Editing an antibody against Legionella acyl carrier protein

The target is an acyl carrier protein from Legionella, a small protein of the kind that carries growing fatty acid chains.

Target sequence: MKREQVTERIQELFRDVFDDQSLVIHESMSSSNLATWDSLHHISLLVAIQNEFQIKFSLIEIQDLQNIGSIIDLILQHVNAE

The binder is an antibody Fv, numbered sequentially along each chain.

Starting design: VH: EVQLVESGGGLVQPGGSLRLSCAASGFTISNKVIHWVRQAPGKGLEWVAYIRVSFGTTYYADSVKGRFTISADTSKNTAYLQMNSLRAEDTAVYYCARLPSRPHRGSESYWGQGTLVTVSS VL: DIQMTQSPSSLSASVGDRVTITCRASQSIISFLAWYQQKPGKAPKLLIYSASSLQSGVPSRFSGSRSGTDFTLTISSLQPEDFATYYCQQVINLPFTFGQGTKVEIK

Here is the predicted structure of the unmutated complex.
Amino acid sequence: MKREQVTERIQELFRDVFDDQSLVIHESMSSSNLATWDSLHHISLLVAIQNEFQIKFSLIEIQDLQNIGSIIDLILQHVNAE
Amino acid sequence: EVQLVESGGGLVQPGGSLRLSCAASGFTISNKVIHWVRQAPGKGLEWVAYIRVSFGTTYYADSVKGRFTISADTSKNTAYLQMNSLRAEDTAVYYCARLPSRPHRGSESYWGQGTLVTVSS
Amino acid sequence: DIQMTQSPSSLSASVGDRVTITCRASQSIISFLAWYQQKPGKAPKLLIYSASSLQSGVPSRFSGSRSGTDFTLTISSLQPEDFATYYCQQVINLPFTFGQGTKVEIK
């Protein structure tokens, strides 16, 4: 998959999880600069992502996430692995 | 106001095919996940299939994988369950549903009234 | 697949009783658990989402709780309209499996 395809899919997941159809994501967004992104929304996003892409993140991978850009990177690593 | 209406159930012989429809009103399915859940007479609920309509992402229970196909037509605001190679154990009421897509919000949980599929000689 | 084991399979209770139904997940599901009520001939109705959050329009006598992989639905004071079958469902990993159900009968 390409970065644009992953971004388009997670944009919908963010709008769904945050219940905000006007939400537009960008790669620098994180739990530290989006006030509605609390720990429950974070876990809900990761669950939604893992189901959408049929991937499983390790605890270490989850701990290393910094922002939406790092989430996209991680998704691409998993979906493009053989 | 929000409704899901299943149709297309009926009596079919083993090995036969049937297509169920799930017509939505009061909301647009194009950015939603639609599930099919079934319940055999006198038995519990069994999750069957899932579609994320926007991307066409689908998943199936092992009991139906390879025999059932979930799809959607956004121009008709309708999801479908194509059931092939039907068996007696597929006899059930089939529900289409919106299930809680997030663990902290349940306001988007809606079920249709169900359509009966009977697989019998 | 995650197995959801409900207990008891059935119970009888009197109006006003406190009723407890349990559901155990075969692995961690965090709080990704829903409780449904189903009356004969009707579709299931969501009662509880996120293990403990009460769905809008559901009476406050219903509550949910979690301890590890054990989840509990409690009816604090059983009413005649609570005669139904109750199901849990995990919504963390596909396939989104249900418990086998608990039938609640009013004495």
């Amino acid at each position: 998959m390409k970065r644009e395809q992953v971004t388009e899919r997670i944009q919908e997941l963010f709008r769904d999880v945050f219940d905000d159809q006007s939400l537009v994501i960008h790669e620098s967004m994180s739990s530290s600069n989006l006030a509605t992104w609390d720990s429950l929304h974070h876990i809900s996003l990761l669950v939604a992502i893992q189901n959408e892409f049929q991937i499983k993140f390790s605890l270490i991978e989850i701990q290393d996430l910094q922002n939406i850009g790092s989430i996209i990177d991680l998704i691409l690593q998993h979906v493009n692995a053989e | 106001e929000v409704q899901l209406v299943e149709s297309g159930g009926g009596l079919v012989q083993p090995g036969g095919s049937l297509r169920l429809s799930c017509a939505a009103s009061g909301f647009t399915i194009s950015n939603k996940v639609i599930h099919w859940v079934r319940q055999a007479p006198g038995k519990g609920l069994e999750w069957v299939a899932y579609i994320r309509v926007s991307f066409g992402t689908t998943y199936y229970a092992d009991s139906v994988k390879g025999r059932f196909t979930i799809s959607a037509d956004t121009s008709k605001n309708t999801a479908y369950l194509q059931m092939n190679s039907l068996r007696a154990e597929d006899t059930a009421v089939y529900y289409c549903a919106r299930l809680p897509s997030r663990p902290h919000r349940g306001s988007e949980s809606y079920w249709g009234q169900g359509t009966l599929v009977t697989v019998s000689s | 697949d995650i197995q959801m084991t409900q207990s008891p399979s059935s119970l009888s209770a009197s109006v006003g009783d406190r009723v407890t139904i349990t559901c155990r997940a075969s692995q961690s599901i965090i709080s990704f658990l829903a409780w449904y009520q189903q009356k004969p001939g009707k579709a299931p109705k969501l009662l509880i989402y996120s293990a403990s959050s009460l769905q809008s329009g559901v009476p406050s006598r219903f509550s949910g709780s979690r301890s590890g992989t054990d989840f509990t639905l409690t009816i604090s004071s059983l009413q005649p309209e609570d005669f139904a079958t109750y199901y849990c469902q995990q919504v963390i990993n596909l396939p989104f499996t249900f418990g086998q159900g608990t039938k609640v009968e009013i004495k």

The site spans two helical stretches of the target, one bearing R9, E12, L13, D16 and V17, the other L40, H41, I43, S44, V47, Q50, N51 and E52. Loops add D19, Q21, Q54 and K56. Binder residues are marked heavy or light; unmarked residues are the target's. All structures and outcomes here are computed predictions, and none is measured.

Mutant 1. Heavy Y59, in CDR-H2, rests against Q54, while heavy S101, in CDR-H3, has no lasting contact. After heavy Y59I and S101R, is the binder predicted to attach better? Result: No, far less well, so the starting design stays. No reliable pose emerges, leaving the cause unclear.

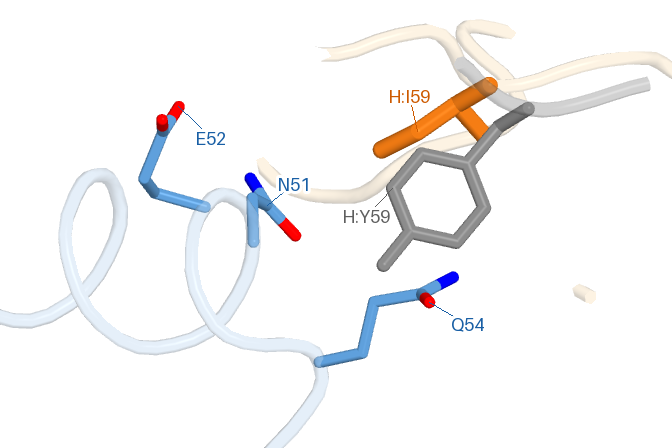
Heavy Y59I near N51, E52 and Q54, with the old side chain gray, the new one orange and target residues blue. Dashes in these pictures mark polar contacts in a single prediction; the text goes by what most predictions agree on, which may be fewer bonds.

Mutant 2. In CDR-L3, light I92 touches V47 and hydrogen-bonds through its backbone to N51, which light L94 also touches. Is a variant with light I92V and L94F expected to bind better or worse? Result: Far worse. Its placement is uncertain, but shrinking one side chain while enlarging another may spoil the fit against this helix.

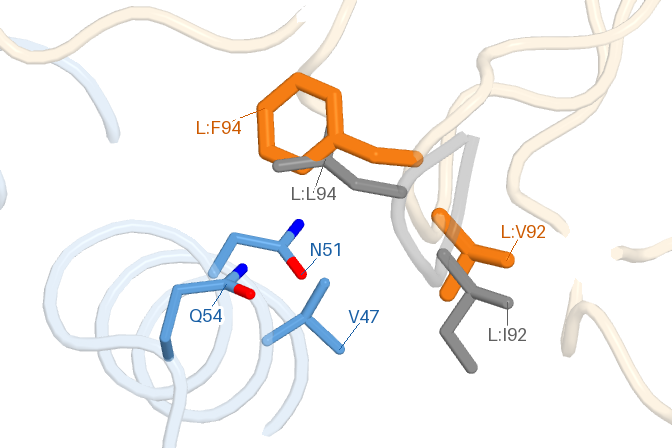
Light I92V and L94F beside V47, N51 and Q54.

Mutant 3. Heavy Y59 meets Q54, and light F32, in CDR-L1, covers I43, S44 and V47. What is the expected effect of heavy Y59R with light F32A? Result: Expected to diminish binding greatly, with no dependable pose. Both aromatic rings are gone, and alanine probably cannot cover the largely nonpolar patch.

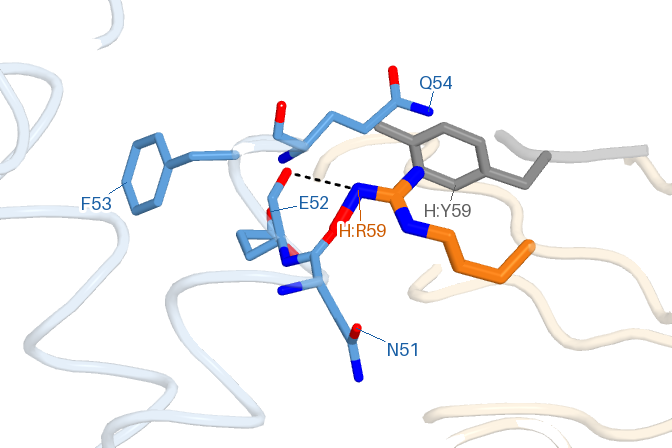
Heavy Y59R near N51, E52, F53 and Q54.

Mutant 4. Heavy R52, in CDR-H2, forms salt bridges with E12 and E52; heavy S101 has no steady partner. What would heavy R52I and S101P do to predicted binding strength? Result: Probably weaken it severely. The complex cannot be placed with confidence. Isoleucine cannot pair with acidic residues, and proline may also distort CDR-H3.

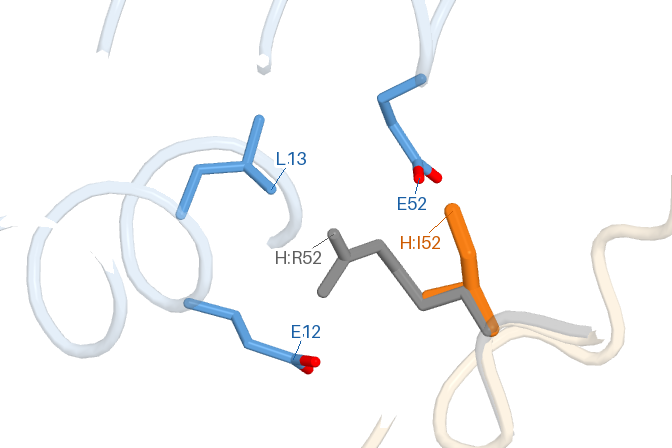
Heavy R52I, laid onto the earlier design's pose, near E12, L13 and E52.

Mutant 5. Heavy P103 lies against L40 and S44, while light N93 only grazes N51 and K56. Do heavy P103L and light N93W improve predicted affinity? Result: Yes, greatly, and both edits carry forward into the best design so far. Heavy L103 adds H41 to its contacts, and light W93 spreads over V47, Q50 and N51, although heavy R105 loses its bridge to D16. The broader coverage plausibly explains the gain, but neither edit is tested alone.

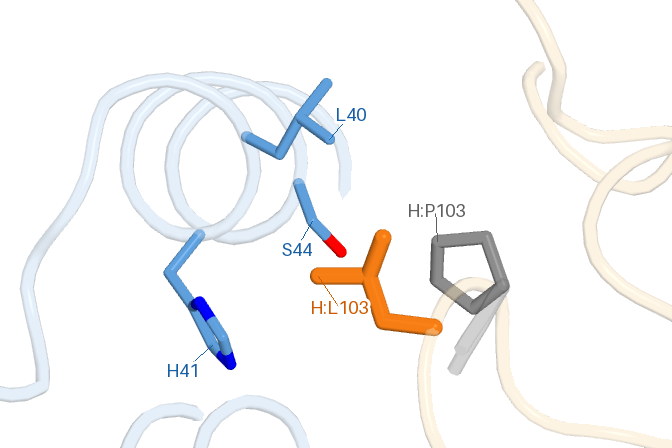
Heavy P103L beside L40, H41 and S44, with the old binder laid onto the new pose.

Mutant 6. Light F32 now touches I43 and S44, and light I92 still meets V47 and N51. After light F32V and I92K, is the binder predicted to attach better? Result: No, far less well. No trustworthy pose appears. Losing the ring and putting a charge beside nonpolar V47 could each be costly.

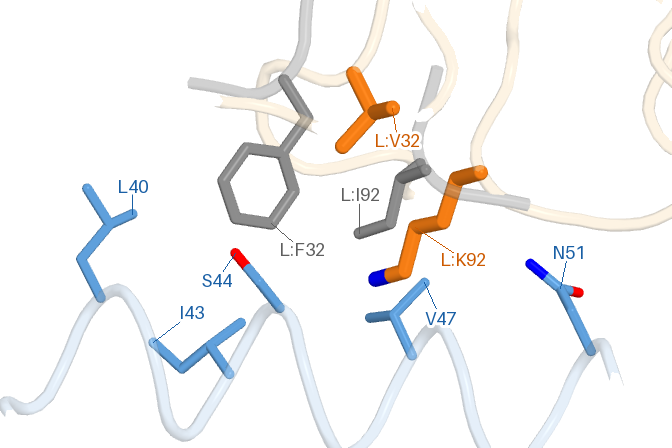
Light F32V and I92K near L40, I43, S44, V47 and N51.

Mutant 7. Heavy L103 touches L40, H41 and S44. Heavy H104 nestles against F18, D19 and H41, hydrogen-bonding to H41 and the V17 backbone. How is a variant with heavy L103K and H104K expected to compare with the best design so far? Result: Worse; predicted binding drops. Heavy K103 bridges to D16 and touches D19, while heavy K104 finds no stable partner. The new charge pair apparently cannot repay the lost packing and hydrogen bonds.

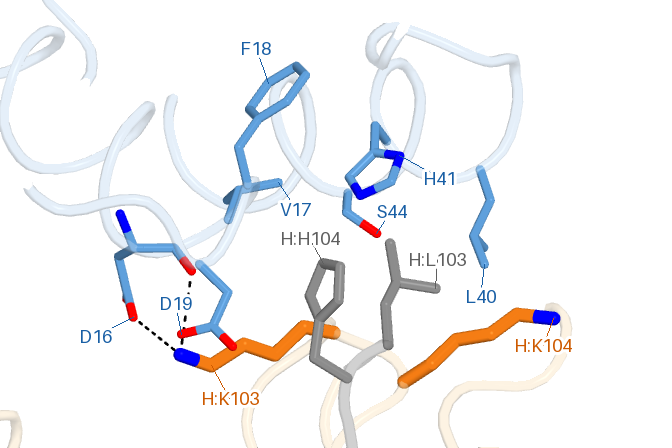
Heavy L103K and H104K near D16, V17, F18, D19, L40, H41 and S44.

Mutant 8. Heavy H104 holds those same contacts, and light I30, in CDR-L1, touches I43. What is the expected effect of heavy H104Y with light I30D? Result: Expected to diminish binding sharply. Heavy Y104 reaches D19 and H41 without the hydrogen bonds, light D30 merely brushes L40 and I43, and heavy L103 loses H41 and S44. The larger ring may fit poorly, and aspartate probably suits its nonpolar neighbors badly.

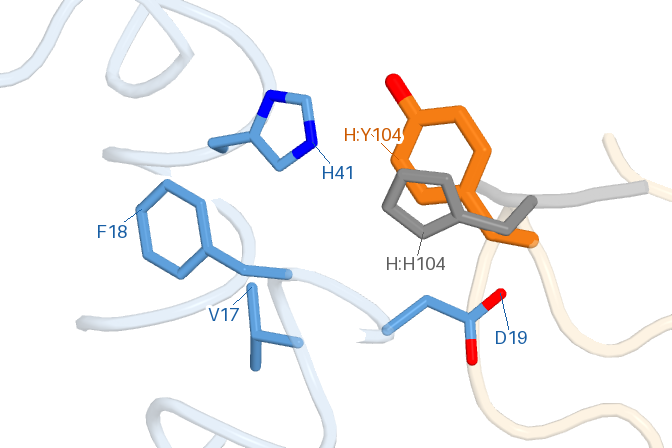
Heavy H104Y beside V17, F18, D19 and H41.

Mutant 9. Heavy H104 sits among V17, F18, D19 and H41, while light F96, in CDR-L3, hardly reaches N51. What would heavy H104F and light F96W do to predicted binding strength? Result: Probably weaken it greatly. Heavy F104 keeps only H41, light W96 has no regular contact, and heavy L103 again loses H41 and S44. This suggests that a ring alone cannot replace histidine, though the tryptophan may share the blame.

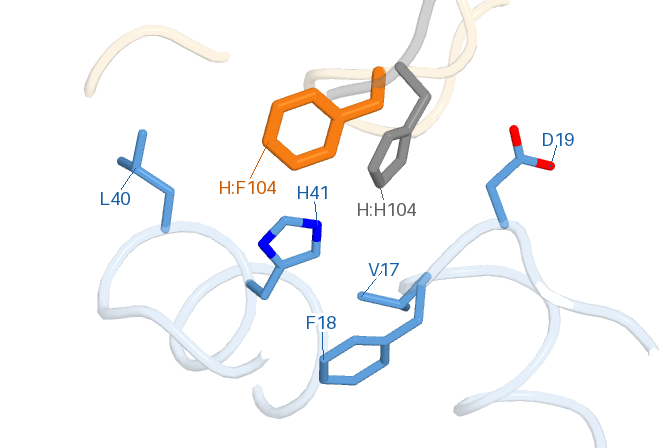
Heavy H104F near V17, F18, D19, L40 and H41.

Mutant 10. Heavy S54, in CDR-H2, hydrogen-bonds to E12, and light F96 skims N51. Do heavy S54R and light F96Y improve predicted affinity? Result: No, it drops. Heavy R54 leans on E12 without a salt bridge, and light Y96 remains marginal. Trading away the hydrogen bond may hurt, but the contacts do not settle which edit matters.

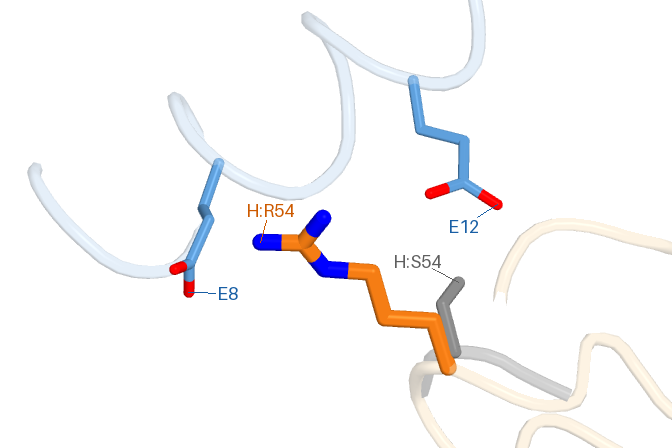
Heavy S54R near E8 and E12.

Mutant 11. Heavy S54 bonds to E12, and heavy F55 lies across E8, R9 and E12. After heavy S54R and F55R, is the binder predicted to attach better? Result: No, far less well. Heavy R54 bridges to E12 but approaches R15, and heavy R55 bridges to E8 but leaves R9. Heavy R52 loses its E12 bridge. Positive charges may be too crowded on a helix that has arginines of its own.

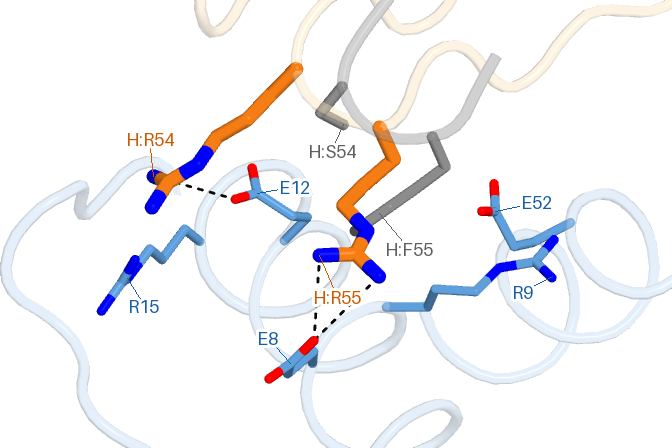
Heavy S54R and F55R among E8, R9, E12, R15 and E52.

Mutant 12. Heavy N31, in CDR-H1, hydrogen-bonds to Q21, while heavy L103 covers L40, H41 and S44. Is a variant with heavy N31F and L103D predicted to hold the target more tightly or less? Result: Less tightly. Heavy F31 touches E12 instead, heavy D103 scarcely meets D16 and V17, and heavy H104 loses its hydrogen bonds. Aspartate near acidic D16 may unsettle the loop, and the lost Q21 bond may add to the cost.

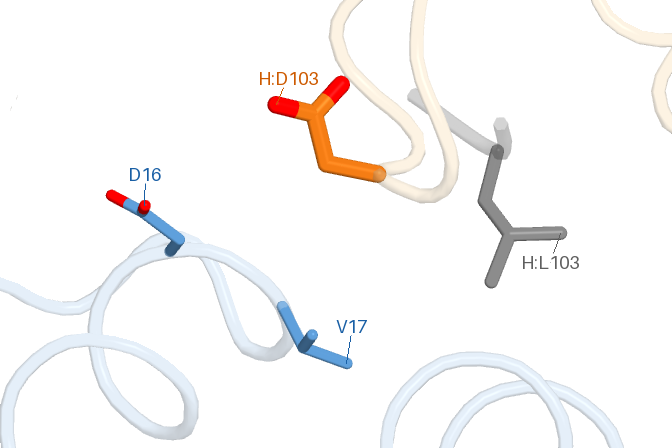
Heavy L103D near D16 and V17, with the old binder laid onto the new pose.

Mutant 13. Heavy V33, in CDR-H1, has no consistent contact; heavy F55 touches E8, R9 and E12. What is the expected effect of heavy V33T with F55L? Result: Expected to enhance binding, and both edits join the best design so far. Heavy L55 keeps R9 and E12, and heavy T33 stays out of steady contact. Heavy R52 gains L13, but both it and heavy S54 lose their polar bonds to E12. Leucine may let the loop settle more snugly, though the contacts do not clearly explain the gain.

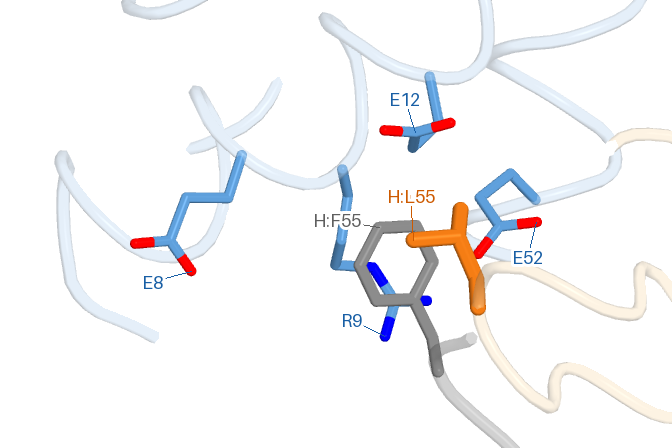
Heavy F55L beside E8, R9, E12 and E52.

Mutant 14. Heavy N31 touches and hydrogen-bonds to Q21, and heavy T57, in CDR-H2, does likewise with E52. What would heavy N31S and T57L do to predicted binding strength? Result: Probably weaken it drastically, with no convincing pose. Serine may be too short to reach Q21, and leucine has no hydroxyl for E52.

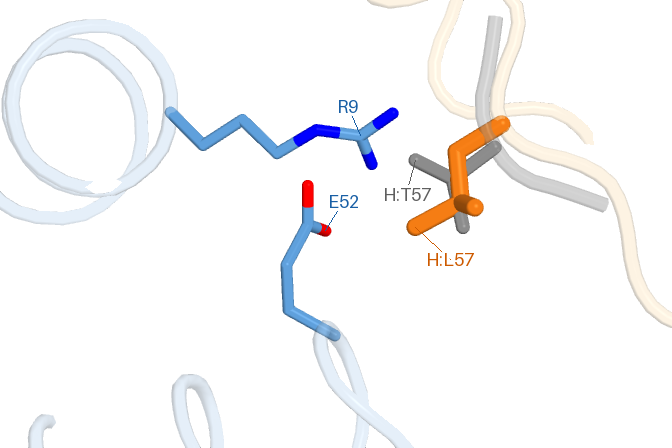
Heavy T57L near R9 and E52.

Mutant 15. Heavy S54 now rests against E12, and heavy L103 against L40 and I43. Do heavy S54R and L103P improve predicted affinity? Result: Yes, and both edits are kept. Heavy R54 bridges to E12 and hydrogen-bonds to Q21, while the restored proline touches L40. Arginine appears in losing mutants 10 and 11, so its value may depend on its neighbors, now including heavy L55. The proline could also contribute.

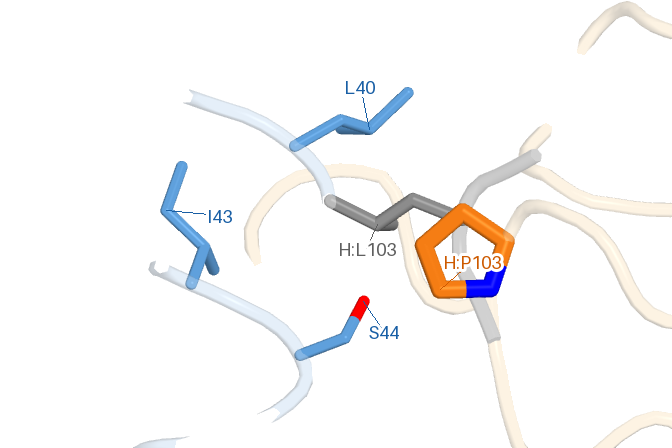
Heavy L103P beside L40, I43 and S44.

Mutant 15 is the best design overall, predicted with a confident interface to bind far better than the start. It carries heavy V33T, S54R and F55L, plus light N93W.

Final design: VH: EVQLVESGGGLVQPGGSLRLSCAASGFTISNKTIHWVRQAPGKGLEWVAYIRVRLGTTYYADSVKGRFTISADTSKNTAYLQMNSLRAEDTAVYYCARLPSRPHRGSESYWGQGTLVTVSS VL: DIQMTQSPSSLSASVGDRVTITCRASQSIISFLAWYQQKPGKAPKLLIYSASSLQSGVPSRFSGSRSGTDFTLTISSLQPEDFATYYCQQVIWLPFTFGQGTKVEIK

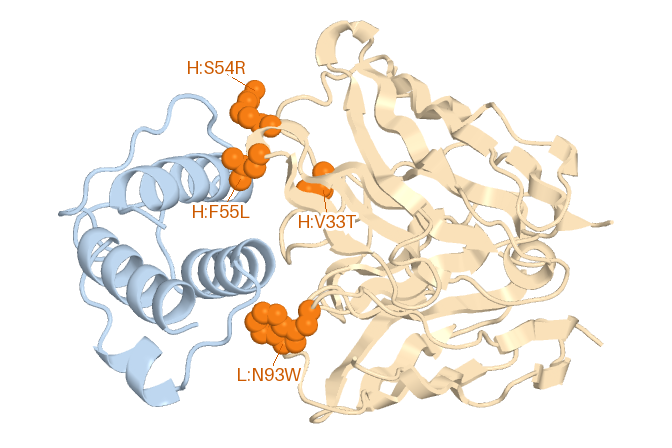
The final complex, with the target pale blue, the binder pale orange and side chains that differ from the start as orange spheres.

What does this target want? Every edit comes in a pair, so single-position lessons are inferences. On the acidic side, the predictions favor arginines: heavy R52 for D16 and E52, heavy R54 for E12, and heavy R102 and R105 for D16, with the latter also reaching D19. Uncharged heavy L55 lies against R9 and E12, while polar heavy N31 and T57 supply hydrogen bonds to Q21 and E52.

Along the other helix, they favor nonpolar coverage: proline or leucine at heavy 103 against L40, light F32 and I92 over I43 and V47, and light W93 and L94 around N51. Histidine at heavy 104, beside L40 and H41, and tyrosine at heavy 59, against Q54, are worth keeping, as every mutant replacing them fares worse.

The predictions argue against charges at heavy 103 or 104 and light 30 or 92, a smaller side chain at light 32, and arginines at both heavy 54 and 55. New salt bridges appear in losing mutants too, so judge each alongside the contacts it displaces.